# Fitting a nanobody to an anti-sigma factor antagonist

The target is a bacterial anti-sigma factor antagonist. Its binding site spans the end of a helix, a neighbouring strand and nearby loops.

Target sequence: MASDVTRFNIQTIDGVTIAKFIDNRILDEATIQVIGEQMYRLVDDHGLRKVVLDFESVEHLSSAALGKLINMKKKMDAAGGQLAMCSLRSELLKIFKVTKLTKVFDIHASVEKALKGF

Starting nanobody: EVQLVESGGGLVQAGGSLRLSCAASGFTVSSYVMYWYRQAPGKQRVVVASISKKGSILYSNSVKGRFTISRDNAKNTVYLQMNSLKPEDTAVYYCAREAVRGGKGVDHWGQGTQVTVSS

Backbone model:
């Protein structure tokens, strides 16, 4: 049986799941829906409660994808879990700043720095 | 009392196969997310695979395409079929059950079964 979170590379560090986006461009509606659904499965289906989303490979991210991230945060909070993000390029981080999402998300420069908060 | 008992580990040459079993008692395996973890010498336990209540499956990247998790509800048992084994797969393998509350991840572990892959 194939994994049902194929749009992410999954590893565990210190009991924390690092879900690294594979896609470089998260722009079109179909891609955003698939990635969002797979991201939600980490908590909804697989019971993961300590998650870091790693954006190292992500070059482009539309504002429509931000809604999926907000919903992921809500799901993690409802499950009693903890969500962090890391490795956002400066161009993408500006989007989070303009939309005030740096106040919503726990954002770090690297996986290592994100792990310190767990 | 909840118990998880792993079996099927052993010594195998690189390229070989093993099937691990996790016999559960005190609960129904299909009512929980079930995991296989492994712990290599000097390393922390890391997730290898999980199977959700509804049968959705997740694998870590290091084992995709080589390992298969499955579940037999009639026997209340979870399996890990391990093919194309590499020396890097050498570890103690643990069956684990999701924690029900409190964001804890895992609330029960088996005793573990050793897998040793020789080159």
């Amino acid at each position: 049986m194939a994994s049902d979170v194929t749009r992410f590379n999954i590893q565990t560090i210190d009991g924390v799941t690092i879900a690294k986006f594979i896609d470089n461009r998260i722009l079109d509606e179909a891609t955003i829906q698939v990635i969002g659904e797979q991201m939600y499965r980490l908590v909804d289906d697989h019971g993961l409660r300590k998650v870091v989303l790693d954006f190292e490979s992500v070059e482009h991210l539309s504002s429509a994808a931000l809604g999926k991230l907000i919903n992921m945060k809500k799901k993690m909070d409802a499950a009693g879990g903890q969500l962090a993000m890391c490795s956002l390029r400066s161009e993408l981080l500006k989007i989070f700043k303009v939309t005030k999402l740096t106040k919503v998300f726990d954002i770090h420069a690297s996986v290592e720095k994100a792990l310190k908060g767990f | 009392e909840v118990q998880l008992v792993e079996s099927g580990g052993g010594l195998v040459q690189a390229g070989g196969s093993l099937r691990l079993s996790c016999a559960a008692s005190g609960f129904t395996v299909s009512s929980y997310v079930m995991y296989w973890y492994r712990q290599a010498p000097g390393k922390q336990r890391v997730v290898v695979a999980s199977i959700s209540k509804k049968g959705s499956i997740l694998y870590s990247n290091s084992v995709k395409g080589r390992f298969t998790i499955s579940r037999d509800n009639a026997k209340n048992t979870v399996y890990l079929q391990m093919n194309s084994l590499k020396p890097e797969d050498t570890a103690v393998y643990y069956c684990a059950r999701e924690a029900v509350r409190g964001g804890k991840g895992v609330d029960h572990w088996g005793q573990g079964t050793q897998v040793t892959v020789s080159s």

Residues are numbered sequentially along each chain, without antibody conventions. All structures and binding outcomes here are predictions from a modelled interface, not measurements.

Initially, the binder's CDR1 and CDR2 loops meet the target's Asp45 and His46, CDR2 also reaches the target's N-terminus, and the framework lies along the strand. Each variant is made from, and compared with, the current lead, the best design so far.

## CDR1 and CDR2 at the helix and N-terminus

The first variant changes Ser52 to Leu and Tyr59 to Ser. The binder's Ser52 rests against target Asp45, while its Tyr59 touches target Ser3 and hydrogen-bonds to the Met1 backbone. Is binding stronger or weaker?

Prediction: Much weaker. No reliable bound structure emerges. Leucine may crowd the aspartate, or serine may be too short to replace tyrosine.

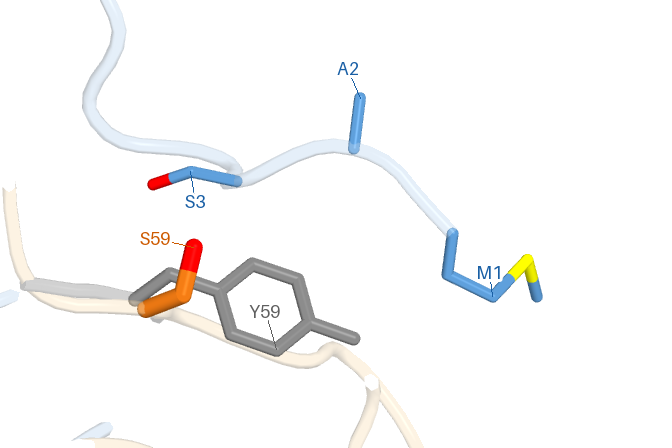
Tyr59 to Ser, overlaid on the lead's pose, with the old side chain gray, the new one orange and target Met1, Ala2 and Ser3 blue. Each close-up shows one of several predicted models, with close polar atoms joined by dashes; the discussion ignores those that don't recur across predictions.

The binder's Tyr35 hydrogen-bonds to the backbone of target His46, and its Lys54 forms a salt bridge with target Asp45. How would binding shift with Tyr35 to His and Lys54 to Phe?

Prediction: It would likely weaken sharply. The binder finds no convincing placement. Histidine may not reach the backbone, and phenylalanine cannot pair with a charge.

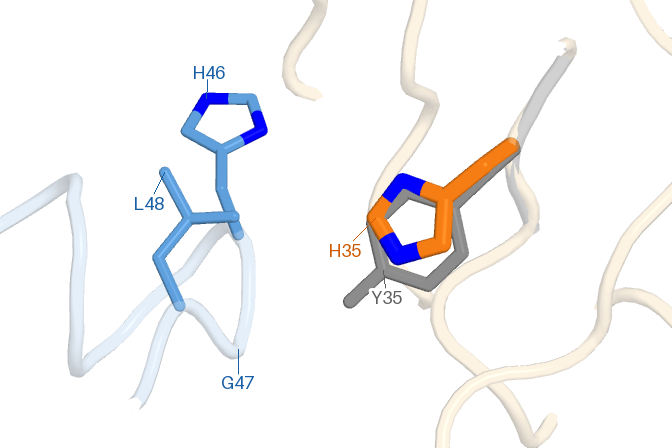
Tyr35 to His, overlaid on the lead's pose near target His46, Gly47 and Leu48.

Ser52 to Ala and Ser56 to Val remove two binder hydroxyls, the first beside target Asp45 and the second bonded to target Asp4. Can this variant out-bind the current lead?

Prediction: No, it falls far short. Its contacts are uncertain, but one or both hydroxyls may suit these acidic neighbours better than hydrocarbon does.

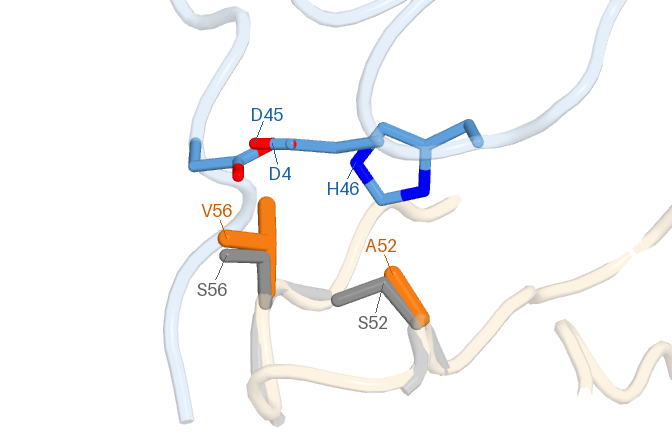
Ser56 to Val and Ser52 to Ala, overlaid on the lead's pose near target Asp4, Asp45 and His46.

Next come Val33 to Pro and Ile57 to Leu. The valine contacts target His46; the isoleucine touches target Met1 and pairs backbones with Asp4. Which word fits the binding, stronger or weaker?

Prediction: Much stronger, and both substitutions carry forward. Those contacts persist, and Leu57 adds backbone hydrogen bonds with target Ser3 and Asp4. Binder Ser56 moves its hydrogen bond to target His46, and binder Tyr35 gains target Leu48, although binder Tyr59 loses its bond to Met1. A rigid proline and a differently branched side chain may together seat the loops better.

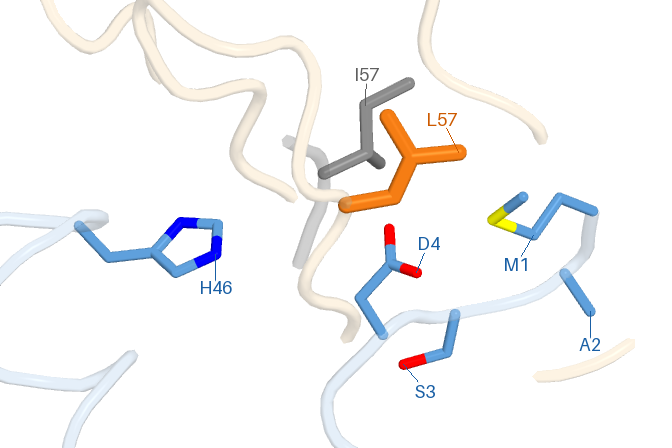
Ile57 to Leu beside target Met1, Ser3, Asp4 and His46.

## The helix face and CDR3

The binder's Ser56 now touches target Asp4 and bonds to His46, while its Val100 has no lasting target contact. What would Ser56 to Tyr and Val100 to Ser do to binding?

Prediction: It would likely weaken. Tyr56 lies against target Arg41 and Asp45, and binder Leu58 gains target Leu42, but binder Leu57 loses its backbone bonds to the N-terminus. The new packing may not repay the lost hydrogen bonds.

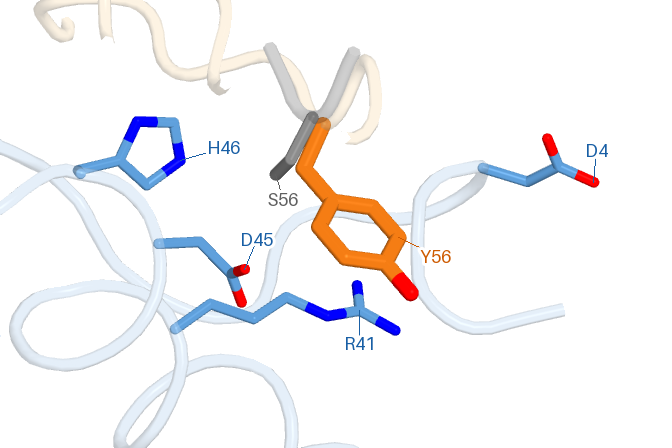
Ser56 to Tyr among target Asp4, Arg41, Asp45 and His46.

Take Ser56 to Tyr and Val100 to Ser again, adding Glu98 to Phe at a CDR3 position that touches target Gly47. Can this trio beat the current lead?

Prediction: Yes, it can, and all three carry forward. Tyr56 makes the same trade, while Phe98 contacts target Gly47 and Leu48. Only position 98 differs from the previous variant, so it earns the credit. An aromatic ring probably suits this nonpolar loop patch better than a carboxylate.

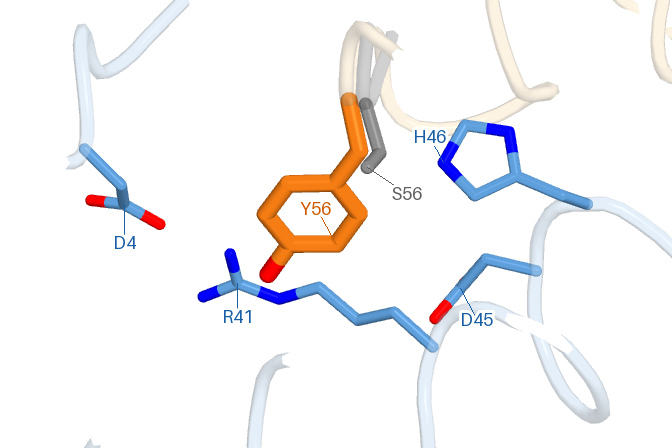
Ser56 to Tyr in this variant, with target Asp4, Arg41, Asp45 and His46.

The binder's Ser50 hydrogen-bonds to target His46, and its Tyr56 covers target Arg41 and Asp45. With Ser50 to Asn and Tyr56 to Ser, is binding stronger or weaker?

Prediction: Far weaker, with no trustworthy arrangement of the complex. Serine served at 56 in earlier leads, so suspicion falls on asparagine, which may be too large beside His46.

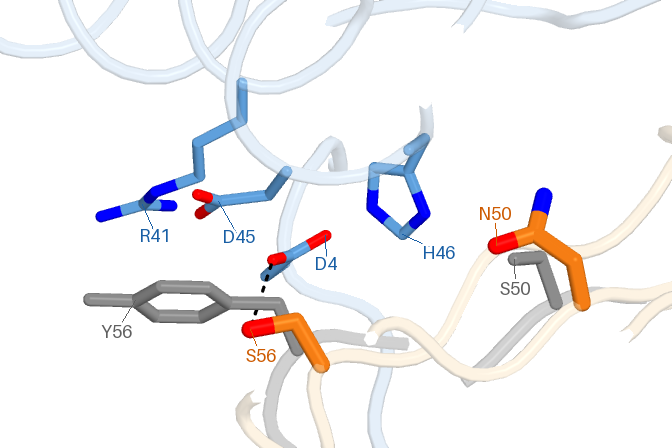
Tyr56 to Ser and Ser50 to Asn near target Asp4, Arg41, Asp45 and His46.

The binder's Leu58 nestles among target Ile10, Leu42 and His46, with its Tyr56 on the helix and its Phe98 on the adjoining loop. How would binding respond to Tyr56 to His, Leu58 to Phe and Phe98 to Gln?

Prediction: It would probably drop steeply. The binder cannot be placed reliably. Three packing groups change together, so none can be singled out.

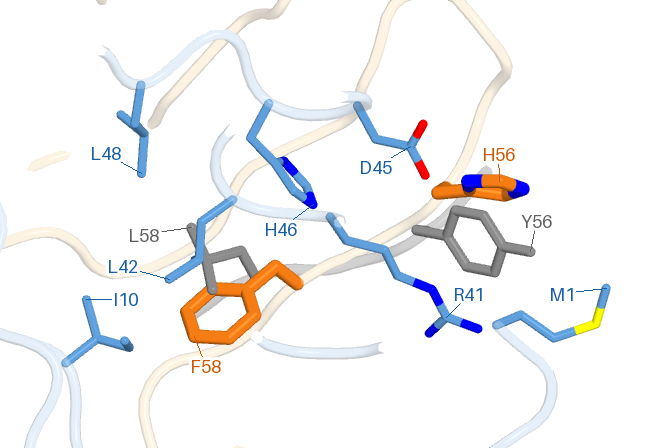
Leu58 to Phe and Tyr56 to His near target Ile10, Arg41, Leu42, Asp45 and His46.

Ala99 to Ser and Gly102 to Pro alter two CDR3 residues with no consistent target contact. Can this variant out-bind the current lead?

Prediction: No, it falls short. Pro102 only grazes target Arg49 and Ala79, and Ser99 finds no stable partner. The contacts do not explain the loss.

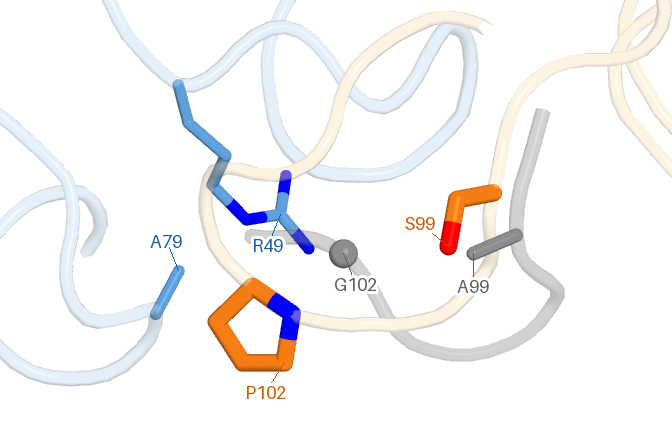
Gly102 to Pro and Ala99 to Ser with target Arg49 and Ala79.

## Between the helix and the strand

Tyr56 to Gly removes the ring lying on target Arg41 and Asp45, while Tyr59 to Phe trims a residue that just brushes target Ile10. Is binding stronger or weaker?

Prediction: Neither; about equal, so the lead stays. Gly56 makes little contact, and binder Leu58 loses target Leu42. However, Phe59 meets target Ser3, binder Lys54 regains its salt bridge, and binder Leu57 recovers backbone bonds to the N-terminus. These changes plausibly cancel.

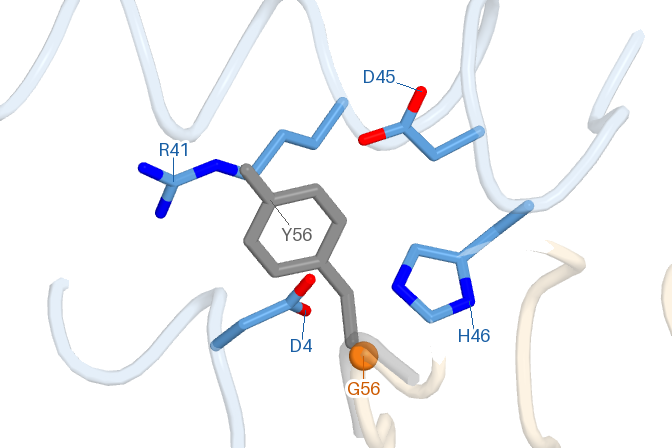
Tyr56 to Gly near target Asp4, Arg41, Asp45 and His46.

Now consider Tyr56 to Ser, Leu57 to Thr and Phe98 to Gly. The tyrosine lies on the helix, the leucine skims target Met1 and His46, and the phenylalanine covers target Gly47 and Leu48. Can the variant surpass the current lead?

Prediction: No, it trails by a wide margin, without a dependable bound structure. Losing the useful ring at 98 is a likely contributor.

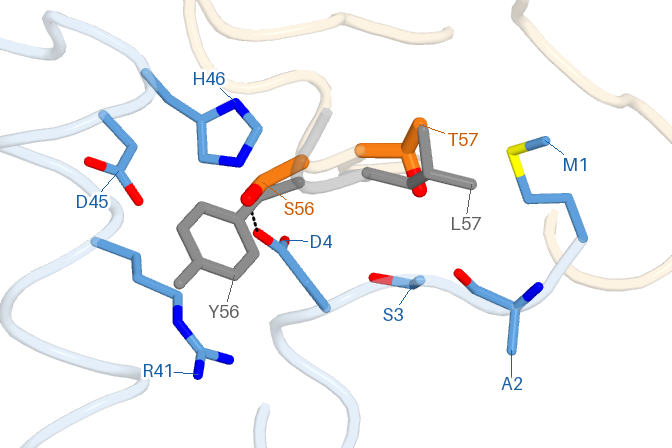
Tyr56 to Ser and Leu57 to Thr near target Met1, Asp4, Arg41, Asp45 and His46.

The binder's Leu58 contacts target Ile10, Leu42 and His46, whereas its Tyr59 hardly reaches Ile10. Can Leu58 to Ser with Tyr59 to Phe improve on the current lead?

Prediction: No, it falls far short, and its placement is unresolved. Phe59 appeared in the variant that tied, so serine is the likelier culprit, perhaps leaving a hydrophobic hollow unfilled.

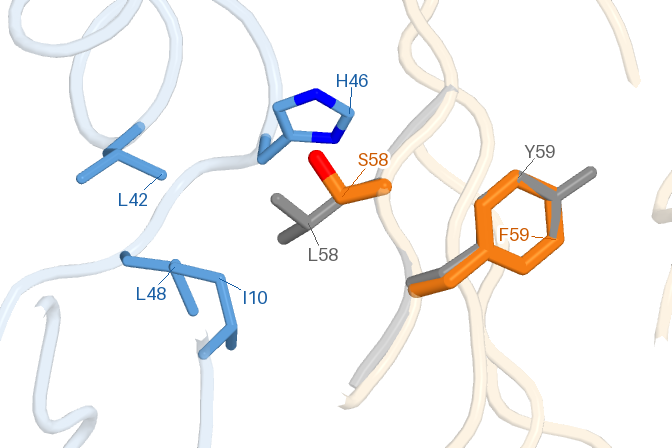
Leu58 to Ser and Tyr59 to Phe, overlaid on the lead's pose near target Ile10, Leu42, His46 and Leu48.

Tyr35 to Thr, Leu58 to Val and Phe98 to Leu shrink three binder side chains that together touch target Ile10, Leu42 and His46 through Leu48. Does binding come out stronger or weaker?

Prediction: Much weaker. No credible complex forms in the model. The shorter side chains may fail to reach their partners, including the backbone that Tyr35 bonds to.

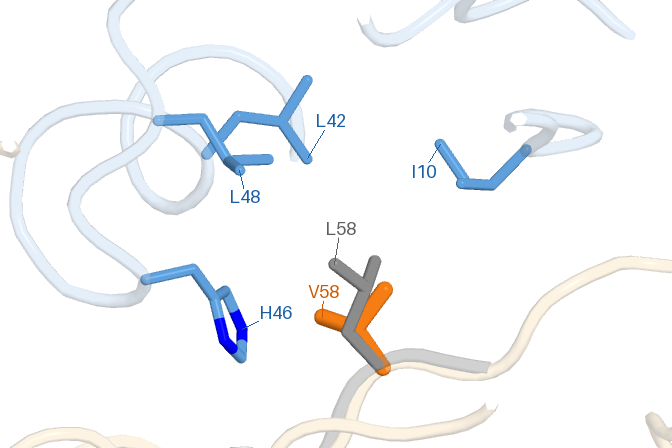
Leu58 to Val, overlaid on the lead's pose near target Ile10, Leu42, His46 and Leu48.

## Around the target's His46

The binder's Ser50 bonds to target His46, its Lys54 grazes target Asp45, and its Tyr56 rests on the helix. How would binding shift with Ser50 to Gln, Lys54 to Arg and Tyr56 to Trp?

Prediction: It would likely weaken greatly, leaving the bound geometry unclear. All three side chains grow, and crowding at 50 would fit the earlier asparagine result.

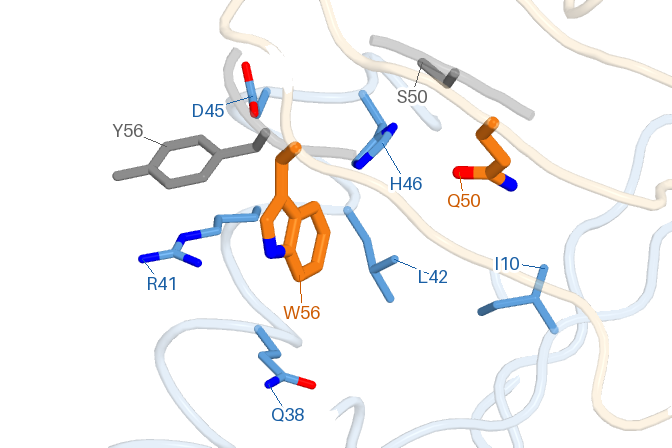
Tyr56 to Trp and Ser50 to Gln near target Arg41, Leu42, Asp45 and His46.

The binder's Pro33 sits against target His46, and its Leu57 lightly touches target Met1 and His46. Can Pro33 to Ile with Leu57 to Thr out-bind the current lead?

Prediction: Yes, it can, and both carry forward. Ile33 keeps the His46 contact, while Thr57 only brushes that residue. Binder Tyr35 loses packing on target His46 and Leu48, as does binder Val46 on target Thr12, so the contacts do not explain the gain.

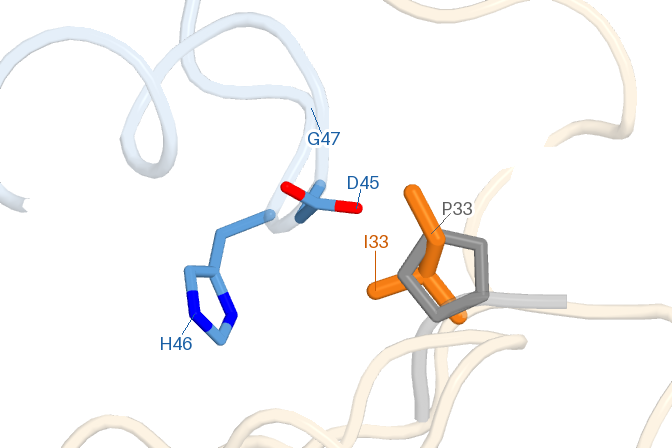
Pro33 to Ile beside target Asp45, His46 and Gly47.

Ser50 to Lys, Leu58 to Tyr and Phe98 to Gly replace the hydroxyl bonded to target His46, the leucine against target Ile10 and Leu42, and the ring on target Gly47. Is binding stronger or weaker?

Prediction: Far weaker, with no settled position for the binder. Crowding near His46 and lost loop packing could both contribute.

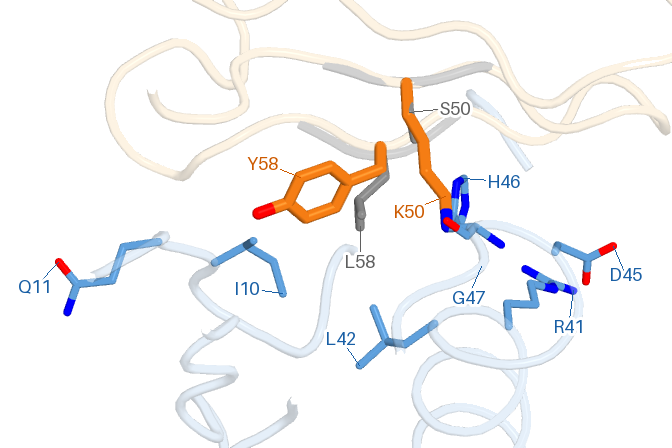
Leu58 to Tyr and Ser50 to Lys, overlaid on the lead's pose near target Ile10, Leu42, His46 and Gly47.

## The whole interface

The best design carries Val33 to Ile, Ser56 to Tyr, Ile57 to Thr, Glu98 to Phe and Val100 to Ser. It is predicted to bind far better than the start, with a confidently modelled interface.

Final sequence: EVQLVESGGGLVQAGGSLRLSCAASGFTVSSYIMYWYRQAPGKQRVVVASISKKGYTLYSNSVKGRFTISRDNAKNTVYLQMNSLKPEDTAVYYCARFASRGGKGVDHWGQGTQVTVSS

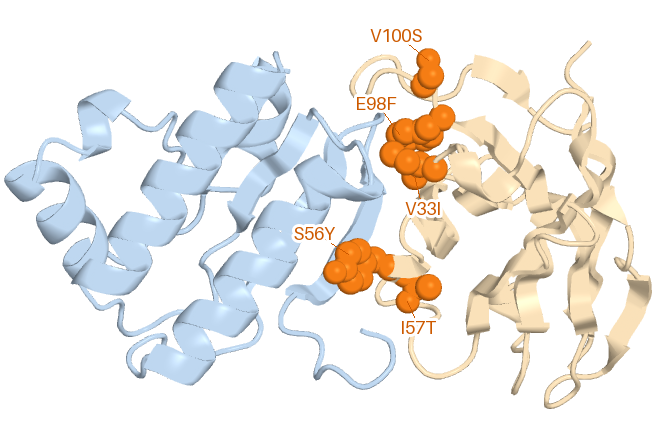
The final complex, with the target pale blue, the binder pale orange and side chains that differ from the start as orange spheres.

The predictions favor surrounding target His46 with a nonpolar side chain at binder position 33, a tyrosine at 35 that reaches its backbone, a small hydrogen-bonding serine at 50, and a leucine at 58 that also meets target Ile10 and Leu42. Phenylalanine at 98, against target Gly47, has the only individually isolated benefit.

Binder Ser52 stays beside target Asp45. Positions 56 and 57 appear more adaptable, with CDR2 leaning on either the helix or the N-terminus. Along the strand, binder Gln44, Val47, Asn61 and Lys64 contact target Asp14, Thr12, Ile10 and Asn9, respectively, though no variant tests them.

The predictions disfavor enlarging binder Ser50, replacing its Ser52 or Leu58, and shrinking its Tyr35 or Phe98, although each warning rests on variants with several substitutions.